Researcher: The target is a bacterial SRPBCC family protein.

Target sequence: MAGITVGTTIDATPEQVWDVVGVVADHVDWMHDAVAIRFTSATTSGVGTTFDCDTKVGPFRLTDQMEITRWEDARVMGVRHVGMVTGVGEFTLVPTPPGRTEFIWRETLHFPWWMGGPIGATVGGVFLRLIWKRNLRGLKRIVEARSR

Starting minibinder: SKKARKKLEREIRILRKYLEIIGSLGKDPEMREFSKEVARESLLAVLRLWRKRYKKGEISEEDWKELEEMFEEYADKIGKQAKKDVKEILEED

Predicted complex (target, then binder):
């Protein structure tokens, strides 16, 4: 099990950040490891929404299956991973006046043992942390460009 | 023991496969500076994992010398900063 937390300060209000993050279909626009998102529920937002995310990191590919478990407008989006990779994830938006948001992305993930044991867990953790930091720089750029 | 030696040899084979993947990331022309950063940080993290085992006495001096050469080989494939960082870790007490 790997616990990963990354974050960034975005020069926009939580509502402005949520206008981007709250559109799950658009996560492919800032998540560099997300190739495609396919909803498997009738809904596309809110608790109980389910979706598949085709994920590619270098030579590695997998489909990440998720269910939204928390949805608090402009504050929190929580997910549960329910496939080959299991665990929980959460976006948290903390207002940091004036007009700023601290965006926190936390994941606690469990990978199958056959994915490389201690070496695989170590490499995977580095990959995810660095990729997610890059994703947050992309999110920051998109939100701030809109908020000008 | 014979069982312990066999397990270590398997672990080293797995390590080399991961280092090959890491090295290929550092050479991919479409993976720019970000991919070099990922490759370098992954190499260093794995090096630290194995150095800890060596410091605990779980790896013989002979095996460790071969592992050092392996880590340096893959650092060369990634770039100058990776080479420098690997050398610094290997020289730590």
């Amino acid at each position: 099990m790997a616990g990963i937390t990354v974050g960034t300060t975005i020069d926009a209000t939580p509502e402005q950040v949520w206008d981007v993050v709250g559109v799950v279909a658009d996560h492919v626009d800032w998540m560099h490891d997300a190739v495609a998102i396919r909803f498997t529920s009738a809904t596309t937002s809110g608790v109980g929404t389910t979706f598949d995310c085709d994920t590619k990191v270098g030579p590695f590919r997998l489909t990440d299956q998720m269910e939204i478990t928390r949805w608090e407008d402009a504050r929190v989006m929580g997910v549960r991973h329910v496939g080959m990779v299991t665990g929980v994830g959460e976006f948290t938006l903390v207002p940091t006046p004036p007009g700023r948001t601290e965006f926190i992305w936390r994941e606690t993930l469990h990978f199958p043992w056959w994915m490389g044991g201690p070496i695989g867990a170590t490499v995977g953790g580095v990959f995810l942390r660095l990729i997610w930091k890059r994703n947050l720089r992309g999110l920051k750029r998109i939100v701030e460009a809109r908020s000008r | 023991s014979k069982k312990a030696r066999k397990k270590l040899e398997r672990e080293i084979r797995i390590l080399r496969k991961y280092l090959e993947i890491i090295g290929s990331l550092g050479k991919d022309p479409e993976m720019r500076e970000f991919s070099k950063e990922v490759a370098r940080e992954s190499l260093l993290a794995v090096l630290r994992l194995w150095r800890k085992r060596y410091k605990k006495g779980e790896i013989s001096e002979e095996d460790w010398k071969e592992l050092e050469e392996m880590f340096e080989e893959y650092a060369d494939k990634i770039g100058k900063q990776a080479k420098k960082d690997v050398k610094e870790i290997l020289e730590e007490d």

All structures and effects here are computed predictions, untested by experiment.

Is binding impaired by L49Y in the binder?

Modeller: Yes, it's predicted to be impaired. L49, on binder helix 2, rests against target P118 and I119, and the mutant has no reliable pose. The larger, more polar tyrosine may fit that nonpolar spot poorly. The starting design remains the parent.

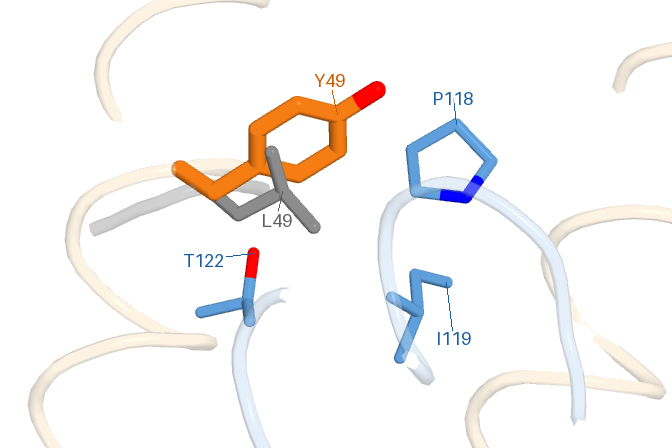
L49Y, with the old side chain in gray, the new one in orange, and target P118, I119 and T122 in blue. The close-ups each come from a single predicted structure, whose polar contacts are dashed; only those that persist from model to model count as bonds in the text.

Researcher: Should I worry about binding with E41L and S42F?

Modeller: Yes, it's predicted to worsen. On helix 2, E41 lies against target L130, while S42 grazes target V123, V126 and F127. The mutant can't be placed with confidence. Phenylalanine may crowd that surface, but either substitution could be responsible.

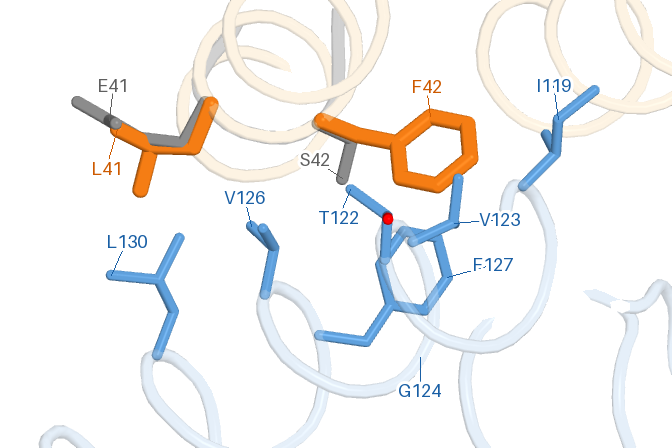
S42F and E41L overlaid on the parent's pose, near target V123, V126, F127 and L130.

Researcher: Would I regret ordering I22W with F34Y?

Modeller: Probably; modelled binding gets worse. I22 on helix 1 just reaches target V123, and F34 on helix 2 nestles against target L130, I131 and R134. No dependable pose emerges for the mutant. Tryptophan's bulk or tyrosine's hydroxyl might be hard to accommodate.

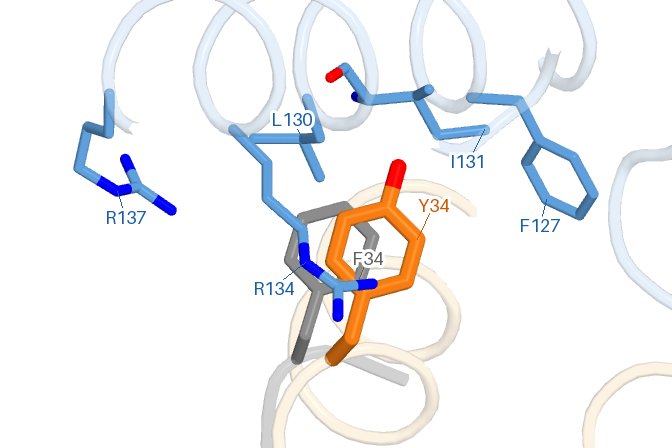
F34Y overlaid on the parent's pose, near target F127, L130, I131 and R134.

Researcher: Consider I21M with V46R. Does the pair raise, lower or preserve binding?

Modeller: It's predicted to lower it. I21 on helix 1 brushes target F60, and V46 on helix 2 sits against target I119. The mutant's placement is uncertain. A charged arginine beside a hydrophobic side chain is a plausible cause, though it isn't tried alone.

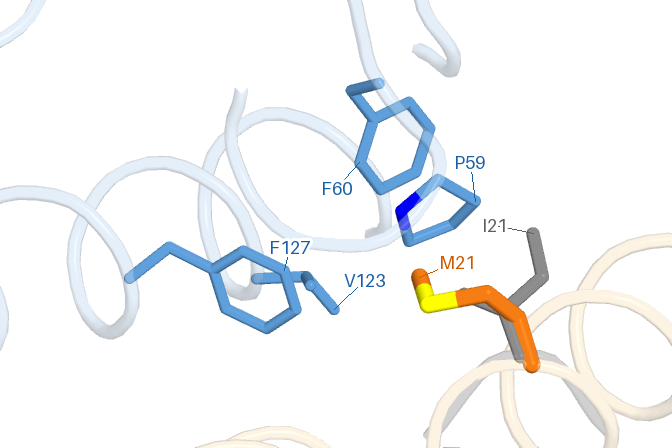
I21M overlaid on the parent's pose, near target P59, F60, V123 and F127.

Researcher: Is binding impaired by D28Y with M31E?

Modeller: Not at all; it's predicted to be enhanced. Both sit in the loop between binder helices 1 and 2. D28 has no steady contact, whereas Y28 lightly touches target G58 and P59. M31 only skims target G58, whereas E31 forms a salt bridge with the positively charged target R134. Either could help, and this mutant becomes the parent.

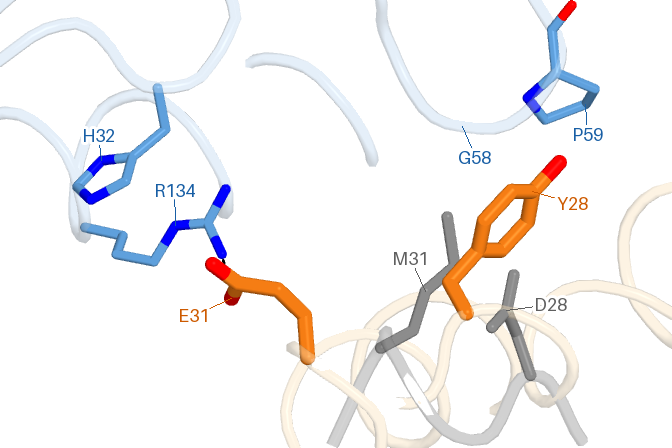
M31E and D28Y, with target H32, G58, P59 and R134.

Researcher: Is F34W any cause for worry?

Modeller: Yes, binding is predicted to worsen greatly. Phenylalanine fits against target L130, I131 and R134, but tryptophan leaves the binder without a convincing pose. Its double ring is probably too large for the site.

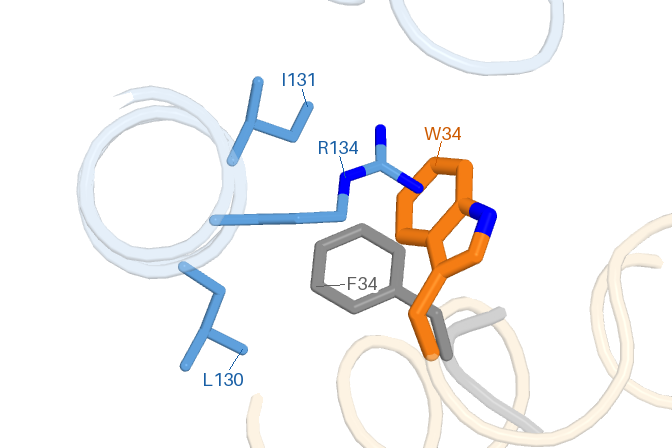
F34W overlaid on the parent's pose, near target L130, I131 and R134.

Researcher: Is E31D something I'd regret ordering?

Modeller: No, it improves predicted binding. The shorter loop side chain keeps the salt bridge to target R134. Elsewhere, binder E11 and I14 pick up target I119, and I14 also meets target G116. Binder L15 and Y18 leave I119, and binder L49 leaves target P118. The shorter link may seat the binder differently. This is the new parent.

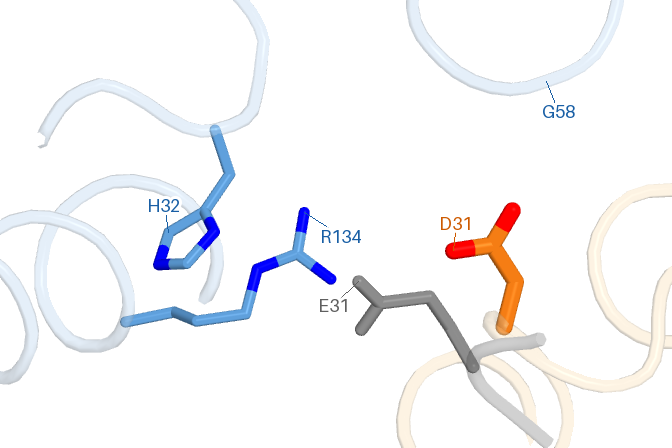
E31D, with target H32, G58 and R134.

Researcher: Take K27Q with D31E. Does binding rise, fall or hold?

Modeller: It falls in the prediction. Position 27, on helix 1, has no steady contact with either side chain, and 31 still pairs with target R134. The contacts around target I119 return to their earlier arrangement. Undoing E31D could account for the loss, leaving K27Q's effect unclear.

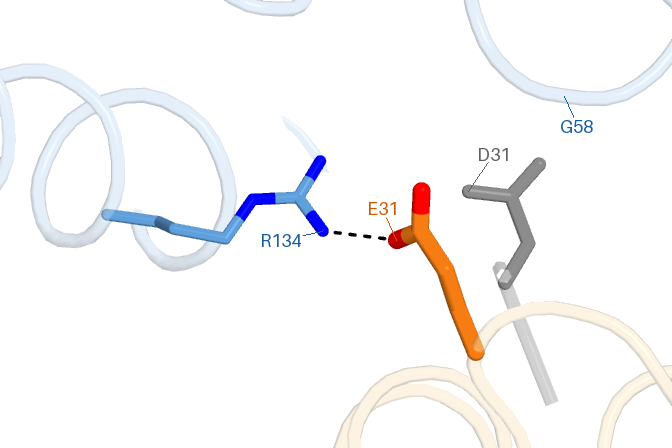
D31E, with target G58 and R134.

Researcher: Do R40K and K83E impair binding?

Modeller: No, it's predicted to stay about the same. These positions, on helices 2 and 4, make no lasting contact with the target before or after, which may be why they tolerate change. The parent stays.

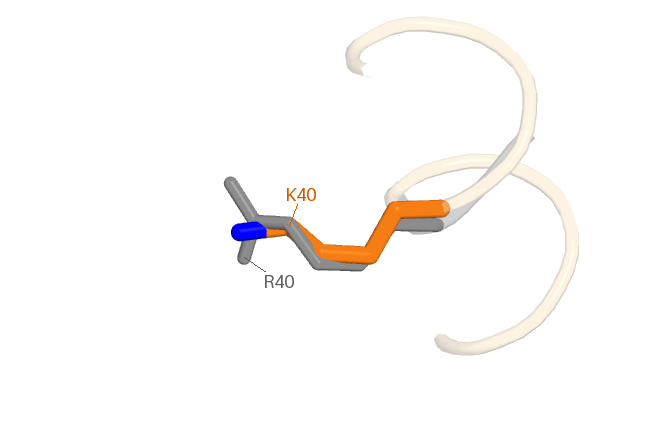
R40K, with no target residue close enough to draw.

Researcher: Should K77E worry me?

Modeller: Yes, predicted binding is much worse. Neither side chain at this helix 3 position engages the target. Binder E11 and I14 lose their contacts around target I119, while binder L15, Y18 and L49 regain theirs. Reversing the charge might disturb the binder's own helices, but the contacts don't explain so large a drop.

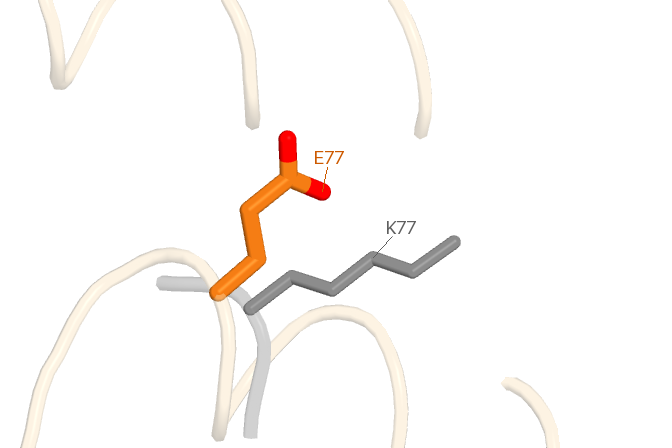
K77E, with the parent overlaid on the mutant's pose and no target residue close enough to draw.

Researcher: Would I regret ordering S24I with D31E?

Modeller: No, computed binding improves greatly. S24 on helix 1 has no steady contact, while I24 grazes target P59 and F60. E31 keeps the bridge to target R134. Binder Y28 now settles onto target G58 and P59, though binder L25 loses target F127.

Only S24I separates this mutant from the earlier D28Y and M31E parent, so the gain points to isoleucine, whose nonpolar side chain may help seat the binder against that target loop. Both substitutions carry forward.

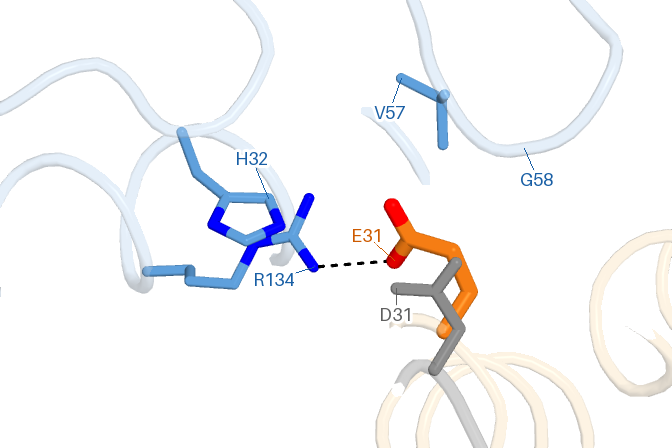
D31E, with target H32, V57, G58 and R134.

Researcher: Consider Y28D. Does it raise, lower or preserve binding?

Modeller: It lowers predicted binding sharply. The binder loop trades tyrosine's packing against target G58 and P59 for a salt bridge with target K56. Binder I21 also loses target F60, and binder L15 and Y18 replace E11 and I14 on target I119. A broad ring against glycine and proline seems worth more here than the new charge pair.

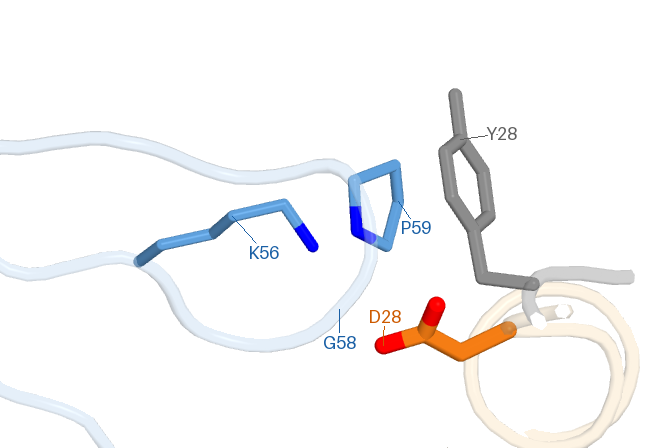
Y28D, with target K56, G58 and P59.

Researcher: Is binding impaired by S42Y with A45V?

Modeller: Yes, severely, according to the prediction. On helix 2, S42 sits against target V123, and A45 skims target T122 and V126. The mutant has no trustworthy pose. The helices may lie too close for larger side chains, which would fit the S42F mutant too, though both carry a second substitution.

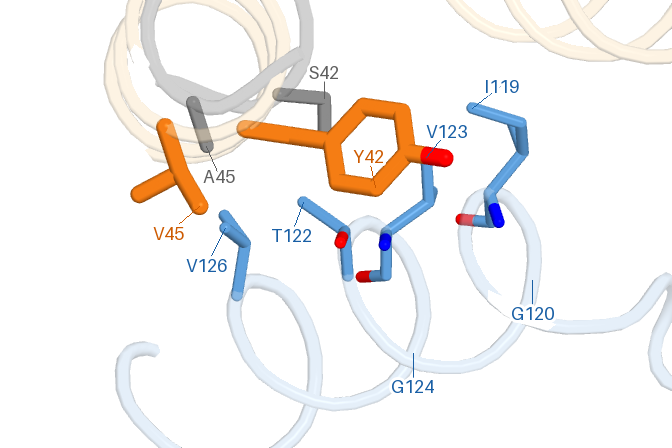
S42Y and A45V overlaid on the parent's pose, near target T122, V123 and V126.

Researcher: Should I be concerned about L25F with F34V?

Modeller: Yes, binding is expected to be far worse. L25 on helix 1 contacts target V57, and F34 lies against target F127, L130, I131 and R134. The mutant's pose is unresolved. Valine may underfill the site at 34, or phenylalanine may crowd the one at 25.

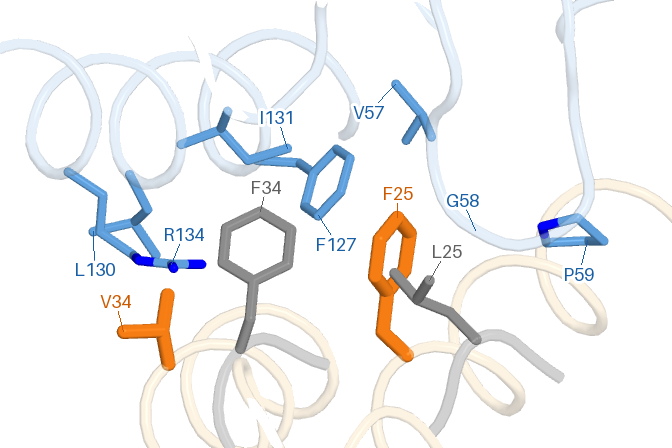
L25F and F34V, with target V57, F127, L130, I131 and R134.

Researcher: Is E11R with E41I an order I'd regret?

Modeller: Probably; modelled binding gets much worse. E11 on helix 1 leans on target I119, and E41 on target L130, presumably through their carbon stems. Removing both acids and adding arginine makes the binder more positive, but with no reliable pose the cause stays open.

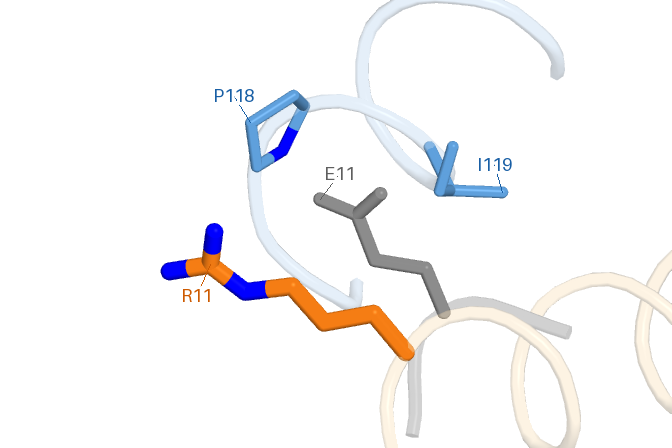
E11R overlaid on the parent's pose, near target P118 and I119.

Researcher: Take E11D with Y18R. Does binding rise, fall or hold?

Modeller: It's predicted to fall steeply. Y18 on helix 1 hydrogen-bonds to the backbone of target M115 and lies against target M115, G120 and V123, whereas R18 merely brushes V123. The shorter D11 loses target I119, and binder F34 loses target F127. Losing tyrosine's ring and hydroxyl probably matters, but E11D may contribute.

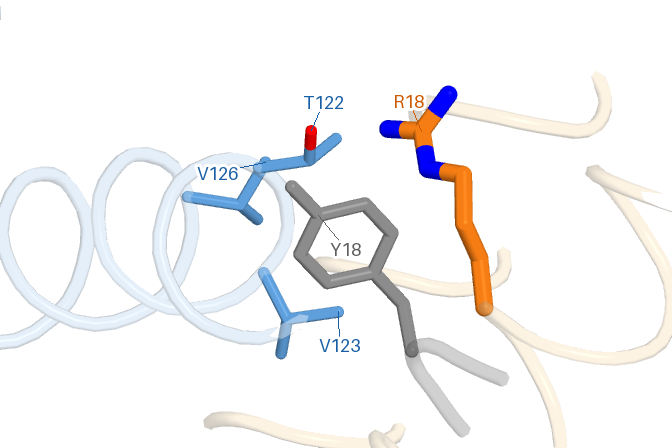
Y18R, with the parent overlaid on the mutant's pose, near target T122, V123 and V126.

Researcher: Which design comes out best?

Modeller: The one carrying S24I, D28Y and M31E relative to the start. It's predicted to bind far better than the starting design, and its interface is modelled with confidence.

Final sequence: SKKARKKLEREIRILRKYLEIIGILGKYPEEREFSKEVARESLLAVLRLWRKRYKKGEISEEDWKELEEMFEEYADKIGKQAKKDVKEILEED

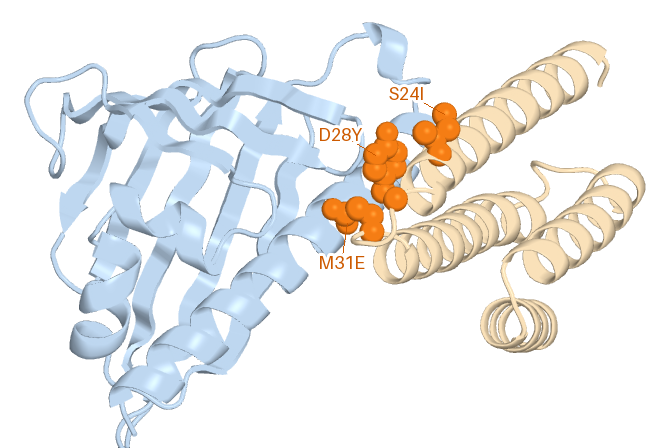
The final complex, with the target in pale blue, the binder in pale orange, and the side chains changed by S24I, D28Y and M31E as orange spheres.

Researcher: What does this target want from a binder?

Modeller: The predictions favor mostly nonpolar packing along the target's helical surface from I119 to I131. Binder E11, I14, V46 and W50 gather around target I119, and binder Y18 supplies a ring and a hydrogen bond to the target backbone. Binder F34, E37, V38 and E41 cover target L130, with phenylalanine the best side chain tried at 34.

Around target V57 to F60, they favor aliphatic side chains at binder 21, 24 and 25 and tyrosine at 28. An acid at binder 31 pairs with target R134. Aspartate does better with serine at 24, but is untried alongside I24.

They argue against enlarging binder F34 or L49, replacing Y28 with aspartate, or reversing the charge at K77. Less certainly, since the evidence comes from paired substitutions, they favor keeping binder 42 and 45 small, retaining glutamate at 11 and 41, and avoiding arginine at 18 and 46.